# An antibody Fv against ribosomal protein uL24

An arginine projected from a strand of the target, the large ribosomal subunit protein uL24 of Candidatus Paceibacterota, and met two aspartates and a tryptophan of the starting antibody Fv. Around it lay a surface rich in lysines and further arginines.

Target sequence: MKLQVGDKVLVTTGKDHGKRGEVIRVLPEKNAVIVKDMNMYSRHIKPYGGQAGDIKRQERPLGMGKVAIINDKGQPDRVGYKLNKDGSKTRIYRKTGAVISSKTKKEMKSTKKESKK

Starting design: VH: QVQLVQSGAEVKKPGSSVKVSCKASGGDLLDFDISWVRQAPGQGLEWMGWIDPLHRQANYAQKFQGRVIITADESSNTAYMELNSLKSEDTAVYYCAKVGNFGPDPDEYSGHDPFEIWGQGTMVTVSS VL: DIVLTQTPLSLPVSLGDQASISCRSSQSLLDSKGNTYLHWYLQKPGQSPKLLIYKVSNRASGVPDRFSGSGSGTDFTLKISRVEAEDLGVYFCSQDLRSSPTTFGAGTKLELK

Folding the sequences together gives this model.
Amino acid sequence: MKLQVGDKVLVTTGKDHGKRGEVIRVLPEKNAVIVKDMNMYSRHIKPYGGQAGDIKRQERPLGMGKVAIINDKGQPDRVGYKLNKDGSKTRIYRKTGAVISSKTKKEMKSTKKESKK
Amino acid sequence: QVQLVQSGAEVKKPGSSVKVSCKASGGDLLDFDISWVRQAPGQGLEWMGWIDPLHRQANYAQKFQGRVIITADESSNTAYMELNSLKSEDTAVYYCAKVGNFGPDPDEYSGHDPFEIWGQGTMVTVSS
Amino acid sequence: DIVLTQTPLSLPVSLGDQASISCRSSQSLLDSKGNTYLHWYLQKPGQSPKLLIYKVSNRASGVPDRFSGSGSGTDFTLKISRVEAEDLGVYFCSQDLRSSPTTFGAGTKLELK
């Protein structure tokens, strides 16, 4: 998958067209991603096993063709690759050539949380 | 066309556990919900529980709460139902079924569809 | 929970007969949007159940037009205009109302005289 958890994306079609969000889940077999607070639908959960019924707002998958990564200049872009000397690949923004950070929001916050244990 | 293929028949002793698999083919398990229904010999149908594989949420009938665990593995396109602390009364054919096609209701995306496609059933016999 | 009462429990027929099966619900299956959540399944001998009719009167894919469903509120009927050998088995009604757990009728066995 070109996109990873933590990538910032622009929704390019559908009911959330023009909105920006963060990828929270990648679905490789569907060629899709789940973007926080995007593509929200209501779901009725029936009362089962002593659990009261509920109505939940939940994200549904967005196909890769419905999102574009947002680059380091804040512009819609595409994922490219740079071949490293050891044979591994690094994701880059195609328009700017900058490396796409592999860190998530969790990793960027980890210095503060690591002091907790 | 979606098909559901279940694991084979099992013979179990009282107090043990059984785990029945339900593999989807012709479709992605993440696109629909799976319900589990059992039928004791010569008896009617009894709903056991339900899973939403996409959101990893499972719900169980009151009778089975605490004894049943329903899971899904998206990488193998397979749902599972595990029933613990087996009794002779648990002797039955266990079915998985595809649930949840979406209608065009703007207030609801899924949830009122019948059991559209059934697995072939798995006989579980609990005897000493 | 909503109780579904099927009658008769056993229905002996000859091939070519018309058959009629009743399902009565302990409460209305009509929702506020006008949908009625009553379904029918057929379980042939040695097979898993199969969806026959959904939402009272809609035939599932591949179901012959000799099957029809009708009814409203609490009273529902499944009819077979001309029974064929492949129609023998047990018929279950089921309800799927949003406010209630899914339940099934006890079944009606359609069998040869």
């Amino acid at each position: 998958m070109k996109l990873q958890v933590g990538d910032k994306v622009l929704v390019t079609t559908g009911k959330d067209h023009g909105k920006r969000g963060e990828v929270i889940r990648v679905l490789p077999e569907k060629n899709a991603v789940i973007v926080k607070d995007m593509n929200m639908y209501s779901r009725h959960i029936k009362p089962y096993g002593g659990q009261a019924g509920d109505i939940k707002r939940q994200e549904r998958p967005l196909g890769m063709g419905k999102v574009a990564i947002i680059n380091d200049k804040g512009q819609p872009d595409r994922v490219g690759y740079k071949l490293n000397k050891d044979g591994s690949k690094t994701r880059i923004y195609r328009k700017t050539g900058a490396v796409i950070s592999s860190k998530t929001k969790k990793e960027m916050k980890s210095t503060k949380k690591e002091s907790k244990k | 066309q979606v098909q559901l293929v279940q694991s084979g028949a099992e013979v179990k002793k009282p107090g043990s556990s059984v785990k029945v698999s339900c593999k989807a083919s012709g479709g992605d398990l993440l696109d629909f919900d799976i319900s589990w229904v059992r039928q004791a010999p010569g008896q009617g149908l009894e709903w056991m529980g339900w899973i939403d594989p996409l959101h990893r949420q499972a719900n169980y009938a009151q009778k089975f709460q605490g004894r049943v665990i329903i899971t899904a593995d998206e990488s193998s396109n397979t749902a599972y139902m595990e029933l613990n602390s087996l009794k002779s009364e648990d002797t039955a054919v266990y079915y998985c079924a595809k649930v949840g096609n979406f209608g065009p209701d703007p207030d609801e995306y899924s949830g009122h569809d019948p059991f559209e496609i059934w697995g072939q059933g798995t006989m579980v016999t609990v005897s000493s | 929970d909503i109780v579904l009462t099927q009658t008769p429990l056993s229905l002996p027929v000859s091939l070519g007969d018309q058959a009629s099966i009743s399902c009565r619900s302990s409460q209305s299956l009509l929702d506020s949007k006008g949908n009625t959540y009553l379904h029918w399944y057929l379980q042939k001998p040695g097979q898993s159940p199969k969806l026959l009719i959904y939402k009272v009167s809609n035939r599932a894919s591949g179901v012959p037009d000799r099957f029809s469903g009708s009814g409203s509120g609490t009273d529902f009927t499944l009819k077979i205009s001309r029974v064929e050998a492949e129609d023998l088995g047990v018929y279950f009604c089921s309800q799927d109302l949003r406010s209630s757990p899914t339940t099934f009728g006890a079944g009606t066995k359609l069998e040869l005289k």

None of these binders was made or assayed, so all structures and outcomes are predictions. Numbering runs sequentially along each chain and follows no antibody scheme. Each candidate was built from, and compared with, the best design so far.

## CDR-H2 and its neighboring loops

The first candidate combined heavy-chain D52E with light-chain D96R and S99T. Heavy-chain Asp52 had formed a salt bridge with that central arginine, target Arg43, while light-chain Asp96 paired with target Lys46 and Ser99 grazed target Pro47. The set was predicted to be deleterious. No reliable pose emerged, but placing arginine opposite a lysine plausibly replaced attraction with repulsion.

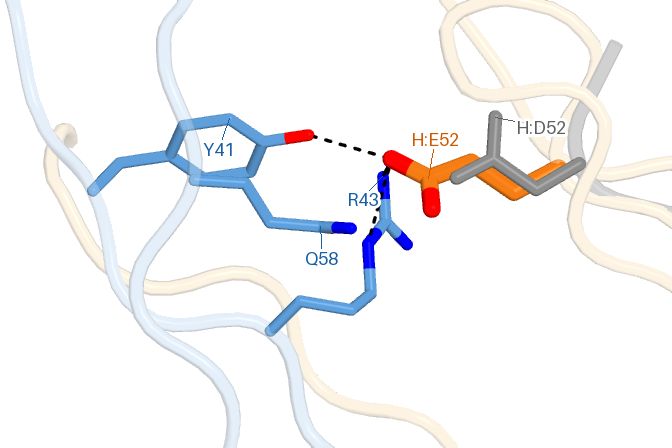
Heavy-chain D52E near target Tyr41, Arg43 and Gln58, with the old side chain gray, the new one orange and target residues blue. Dashes in these pictures mark polar contacts in a single prediction; some don't hold up in repeat predictions, and the text doesn't count them.

Heavy-chain L54M came next, with light-chain L97N and S99P. Leu54 had rested against target Arg60 and Pro61 and hydrogen-bonded through its backbone to target Arg25; Leu97 had a backbone bond to target Lys46. This candidate was inferior by the score and could not be placed confidently. Flexible methionine may have fitted less well, or proline may have distorted CDR-L3.

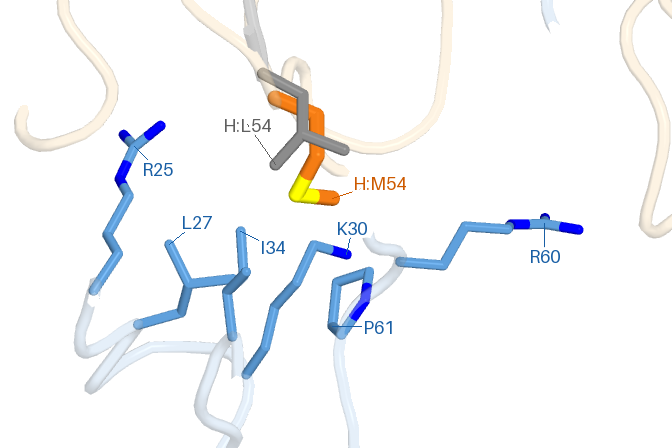
Heavy-chain L54M among target Arg25, Leu27, Ile34, Arg60 and Pro61.

Heavy-chain D31Y, L54V and N59S altered Leu54 again, along with an aspartate paired with target Lys30 and an asparagine lying against target Tyr48. The result was computed to be strongly unfavorable. The pose was uncertain, though removing a charge partner while shortening two contacting side chains could explain the loss.

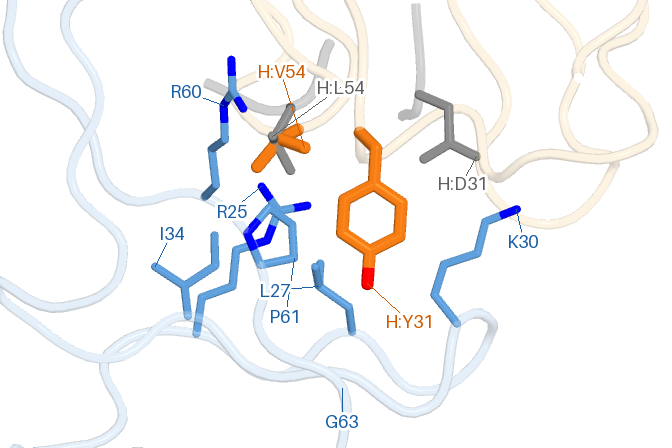
Heavy-chain L54V and D31Y with target Arg25, Lys30, Arg60 and Pro61.

Heavy-chain N59Y was tried with P106D and D107N in CDR-H3. Asn59 had packed against target Tyr48, Pro106 had no lasting contact, and Asp107 only brushed target Ser42. Together the edits were predicted to be beneficial and were carried forward. Tyr59 lay against target Ile45 and Tyr48 and hydrogen-bonded to target Lys56, a role suited to a ring with a polar tip. Asn107 bonded to target Lys15 and, backbone to backbone, to target Ser42, while Asp106 skimmed target Tyr41. Either loop could have supplied the gain.

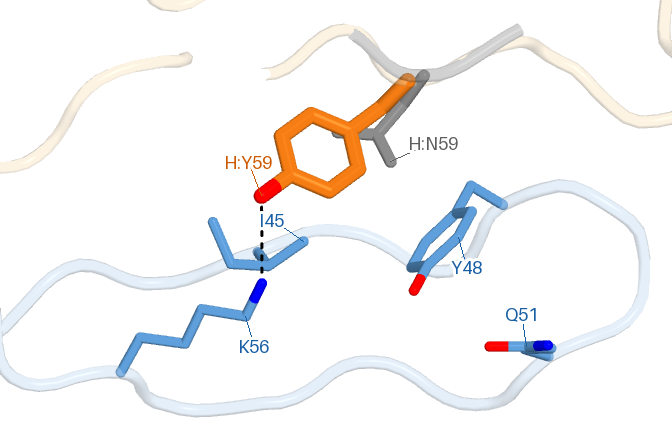
Heavy-chain N59Y beside target Ile45, Tyr48 and Lys56.

Heavy-chain L54T and light-chain S100G changed the leucine against target Pro61 and a serine whose backbone bonded to target Lys46. The pair was far inferior by the score, with no dependable pose. Threonine offers less nonpolar surface, and glycine may have loosened CDR-L3.

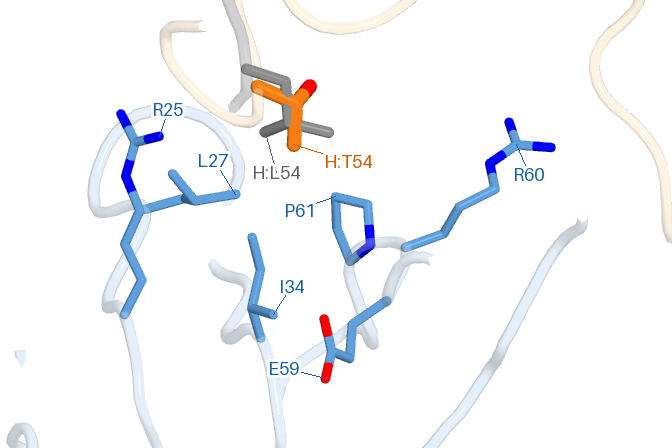
Heavy-chain L54T near target Arg25, Arg60 and Pro61.

The same two positions were edited in heavy-chain L54I with light-chain S100T, joined by light-chain S99T beside target Pro47. The prediction was strongly deleterious, and the binder found no settled placement. Isoleucine matches leucine in size but branches closer to the backbone, so shape may have mattered, although the threonines could equally have been responsible.

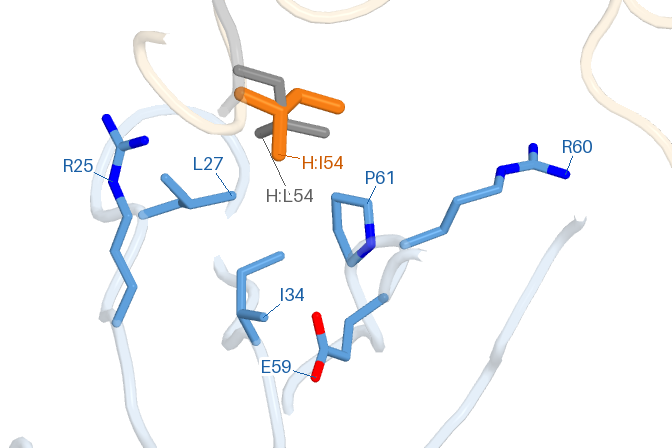
Heavy-chain L54I near target Arg25, Ile34 and Pro61.

Another candidate carried heavy-chain L54F, R56N and E108Q. Besides Leu54 at target Pro61, these replaced an arginine close to the like-charged target Arg25 and a glutamate hydrogen-bonded to target His44. It was computed to be highly unfavorable and lacked a trustworthy pose. Any relief of repulsion may have been outweighed by the bulky ring or the lost acid.

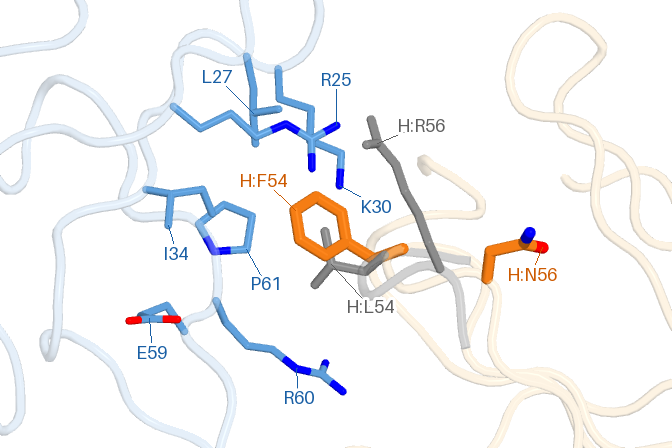
Heavy-chain L54F and R56N with target Arg25, Glu59, Arg60 and Pro61.

## The central strand and its flanks

Heavy-chain G103Q, Y109I and G111N all fell in CDR-H3. Gly103 had no steady contact, Tyr109 paired its backbone with target Ser42 and leaned on target Arg43, and Gly111 grazed that arginine. The candidate was superior by the score and became the best design so far. Ile109 kept those contacts and also packed against target Tyr41. Asn111 bonded to the backbone of target His44 and lay against His44 and Lys46, while Gln103 stayed clear. Isoleucine favors extended backbones and asparagine can bond to a strand edge, so both may have helped.

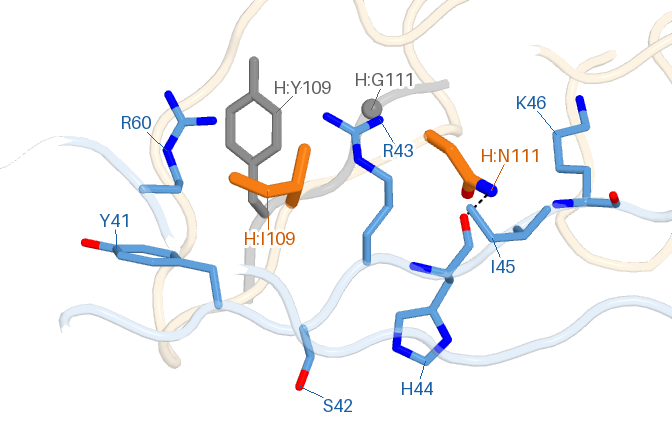
Heavy-chain Y109I and G111N along target Tyr41 through Lys46.

Heavy-chain H55Q and Y59N were combined with light-chain S100G. His55 had bonded to target Gln58 and the backbone of target Glu59, Tyr59 had spanned target Ile45, Tyr48 and Lys56, and Ser100 had its backbone bond to target Lys46. The effect was predicted to be severely deleterious. No convincing pose was obtained, perhaps because CDR-H2 lost two contacting rings at once.

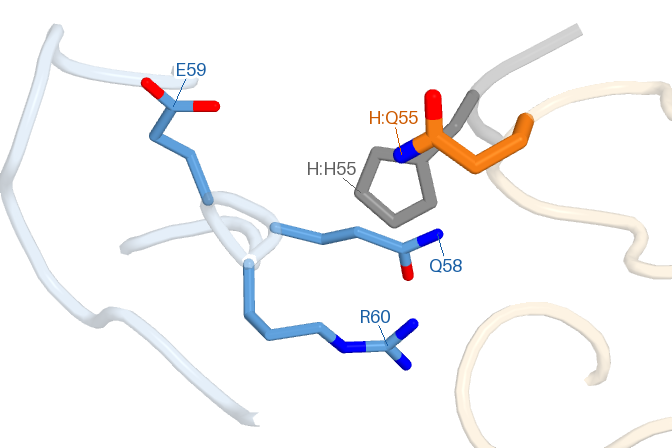
Heavy-chain H55Q beside target Gln58, Glu59 and Arg60.

Heavy-chain Y59N recurred with heavy-chain I109Q and light-chain D96G. Along with the tyrosine, this removed the isoleucine against target Tyr41 and Arg43 and the aspartate paired with target Lys46. By the score, it was much inferior. Asn59 kept target Tyr48 and bonded to the Lys46 backbone but lost Ile45 and Lys56. Gln109 traded packing on target Tyr41 for a hydrogen bond to target Arg60, and Gly96 hardly reached Lys46. The new hydrogen bonds apparently could not repay the lost packing and salt bridge.

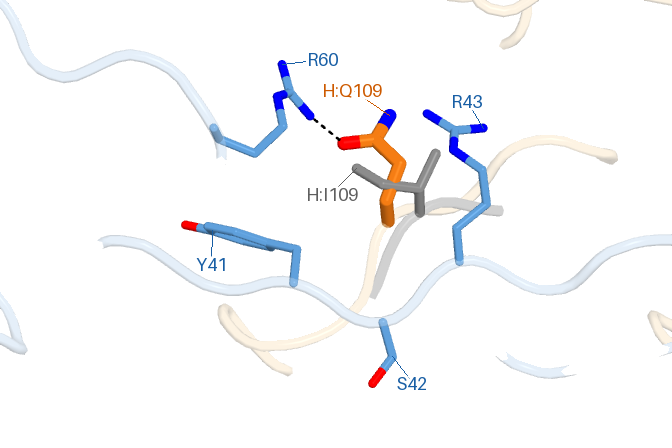
Heavy-chain I109Q with target Tyr41, Ser42, Arg43 and Arg60.

Heavy-chain D31V and I109A came with light-chain L97Q. Asp31 had paired with target Lys30, Ile109 had covered target Tyr41 and Arg43, and Leu97 now only brushed target Lys46. This set was computed to be very unfavorable. Val31 still touched Lys30, but without a charge, and Ala109 kept only the backbone pairing with target Ser42. Gln97 remained marginal. Heavy-chain Asp28 lost its own salt bridge to Lys30, and Leu54 shifted toward target Leu27 and Ile34. Weaker charge pairing and packing probably both contributed.

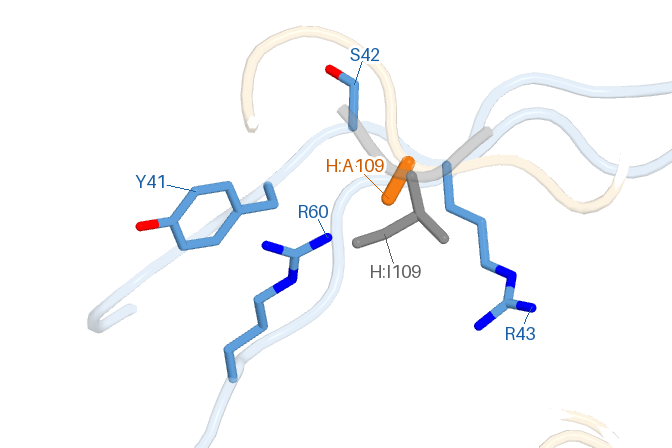
Heavy-chain I109A with target Tyr41, Ser42 and Arg43.

Heavy-chain D28K and light-chain S99R replaced an aspartate salt-bridged to target Lys30 and the serine at the edge of target Pro47. A large deleterious effect was predicted. Lys28 held no stable contact, and Arg99 merely grazed target Pro47 and Ile55. Adding positive charge against so basic a surface was the likely cost.

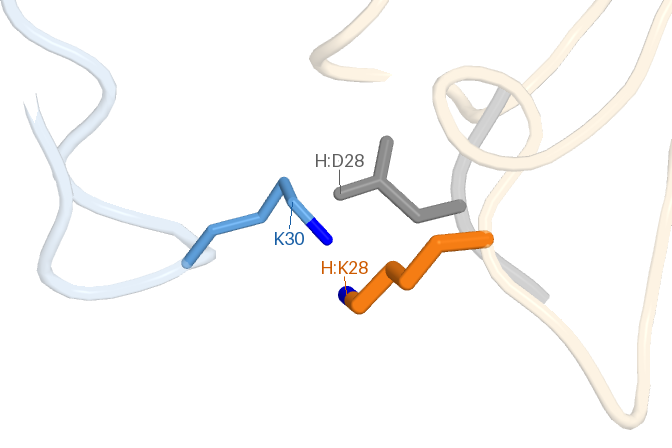
Heavy-chain D28K near target Lys30.

Heavy-chain E108Q, I109A and N111S edited CDR-H3. Glu108 had lightly touched target Tyr41, Ser42 and His44, Ile109 had paired with the strand, and Asn111 had rested on target His44 and Lys46. The candidate was computed to be unfavorable. Gln108 lost contact, and Ala109 touched target Arg43 and His44 but gave up Tyr41 and the Ser42 pairing. Ser111 kept only the bond to the His44 backbone, suggesting that smaller side chains supported the loop less well.

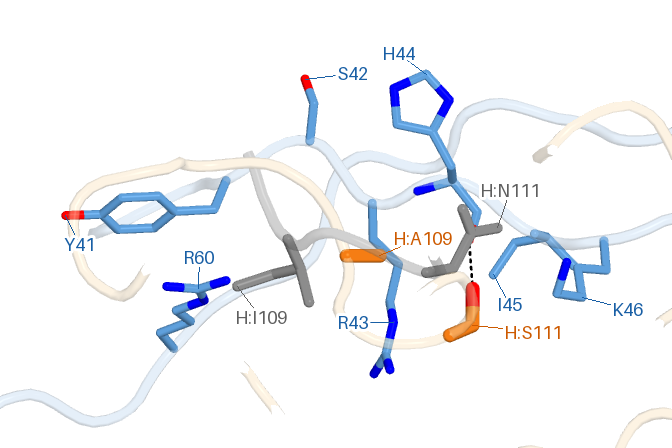
Heavy-chain I109A and N111S along target Tyr41 through Lys46.

## Around target His44 and Lys46

Heavy-chain N101E was paired with light-chain R98G. Asn101 had no steady partner, whereas Arg98 packed against target His44 and hydrogen-bonded to it. The pair was computed to be favorable and was kept. Glu101 made no stable contact either, and Gly98 only skimmed target Lys46 and Pro47. Elsewhere, heavy-chain Asp31 gained a salt bridge to target Arg60 and Phe102 settled against target Tyr41 and Arg60, though light-chain Ser100 lost its bond to Lys46. Both edits made the binder more negative, which may have suited this target.

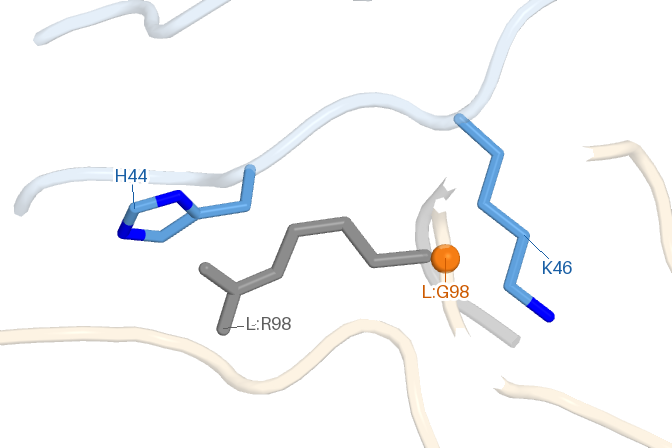
Light-chain R98G beside target His44 and Lys46.

Heavy-chain D52L, L54Y and E108K replaced the aspartate paired with target Arg43, the leucine against target Arg60 and Pro61, and the glutamate bonded to target His44. The candidate proved far inferior by the score. Its pose was unresolved, but losing two acids and adding a lysine probably opposed the target's charge.

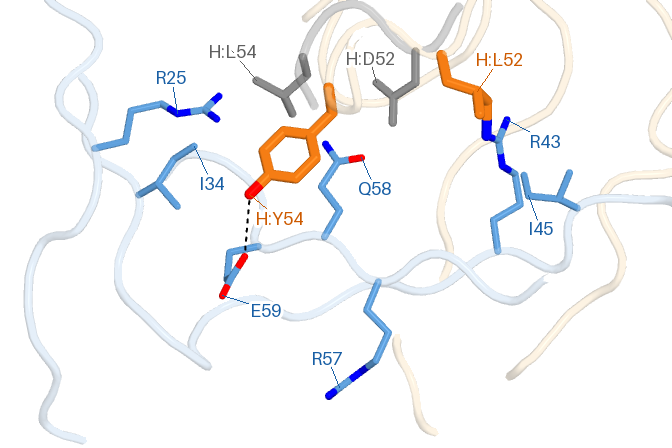
Heavy-chain L54Y and D52L with target Arg25, Arg43 and Gln58.

Light-chain S99A and T102P changed the serine grazing target Pro47 and a threonine hydrogen-bonded to target Lys46. They were predicted to be deleterious. Ala99 still brushed Pro47, but Pro102, having no hydroxyl, lost contact. New contacts formed around target Tyr48, while heavy-chain Tyr60 lost its backbone pairing with target Gly49. The missing hydrogen bonds may have outweighed that packing.

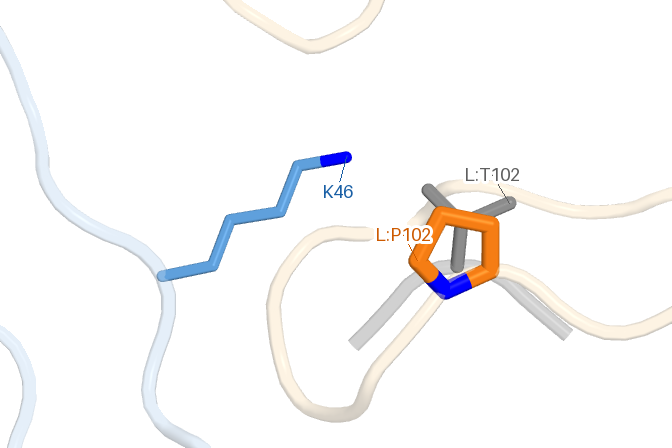
Light-chain T102P near target Lys46.

## The whole interface

The best design overall carried heavy-chain N59Y, N101E, G103Q, P106D, D107N, Y109I and G111N, plus light-chain R98G. It was far superior to the start by the score, and its interface was modelled with moderate confidence.

Final design: VH: QVQLVQSGAEVKKPGSSVKVSCKASGGDLLDFDISWVRQAPGQGLEWMGWIDPLHRQAYYAQKFQGRVIITADESSNTAYMELNSLKSEDTAVYYCAKVGEFQPDDNEISNHDPFEIWGQGTMVTVSS VL: DIVLTQTPLSLPVSLGDQASISCRSSQSLLDSKGNTYLHWYLQKPGQSPKLLIYKVSNRASGVPDRFSGSGSGTDFTLKISRVEAEDLGVYFCSQDLGSSPTTFGAGTKLELK

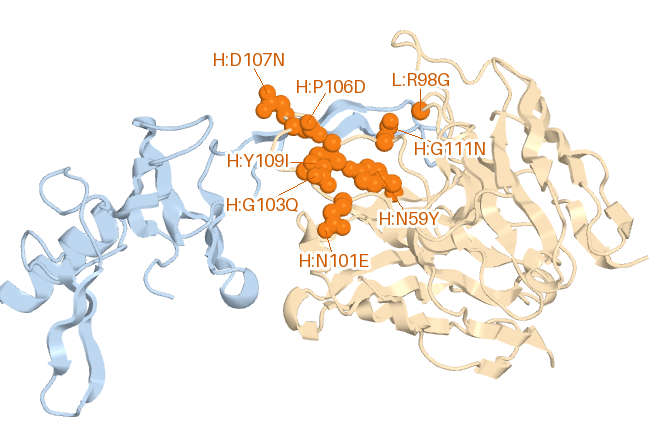
The final complex, with the target pale blue, the binder pale orange and side chains that differ from the start as orange spheres.

No edit was tried alone, so these preferences are inferences. The predictions favored acids opposite the target's basic residues: heavy-chain Asp33 and Asp52 at Arg43, Asp28 and Asp31 at Lys30, and light-chain Asp96 at Lys46.

Along the target strand from Tyr41 to His44, they favored backbone pairing supported by nonpolar isoleucine at heavy-chain 109 and asparagines at 107 and 111. Target Ile45, Tyr48 and Lys56 suited a tyrosine at heavy-chain 59, and light-chain Thr102 offered a hydroxyl to target Lys46. Leucine remained the choice at heavy-chain 54, against target Arg60 and Pro61, since every candidate replacing it lost a reliable pose.

The predictions argued against adding positive charge, removing paired acids, shrinking heavy-chain 59 or 109, and introducing proline into CDR-L3.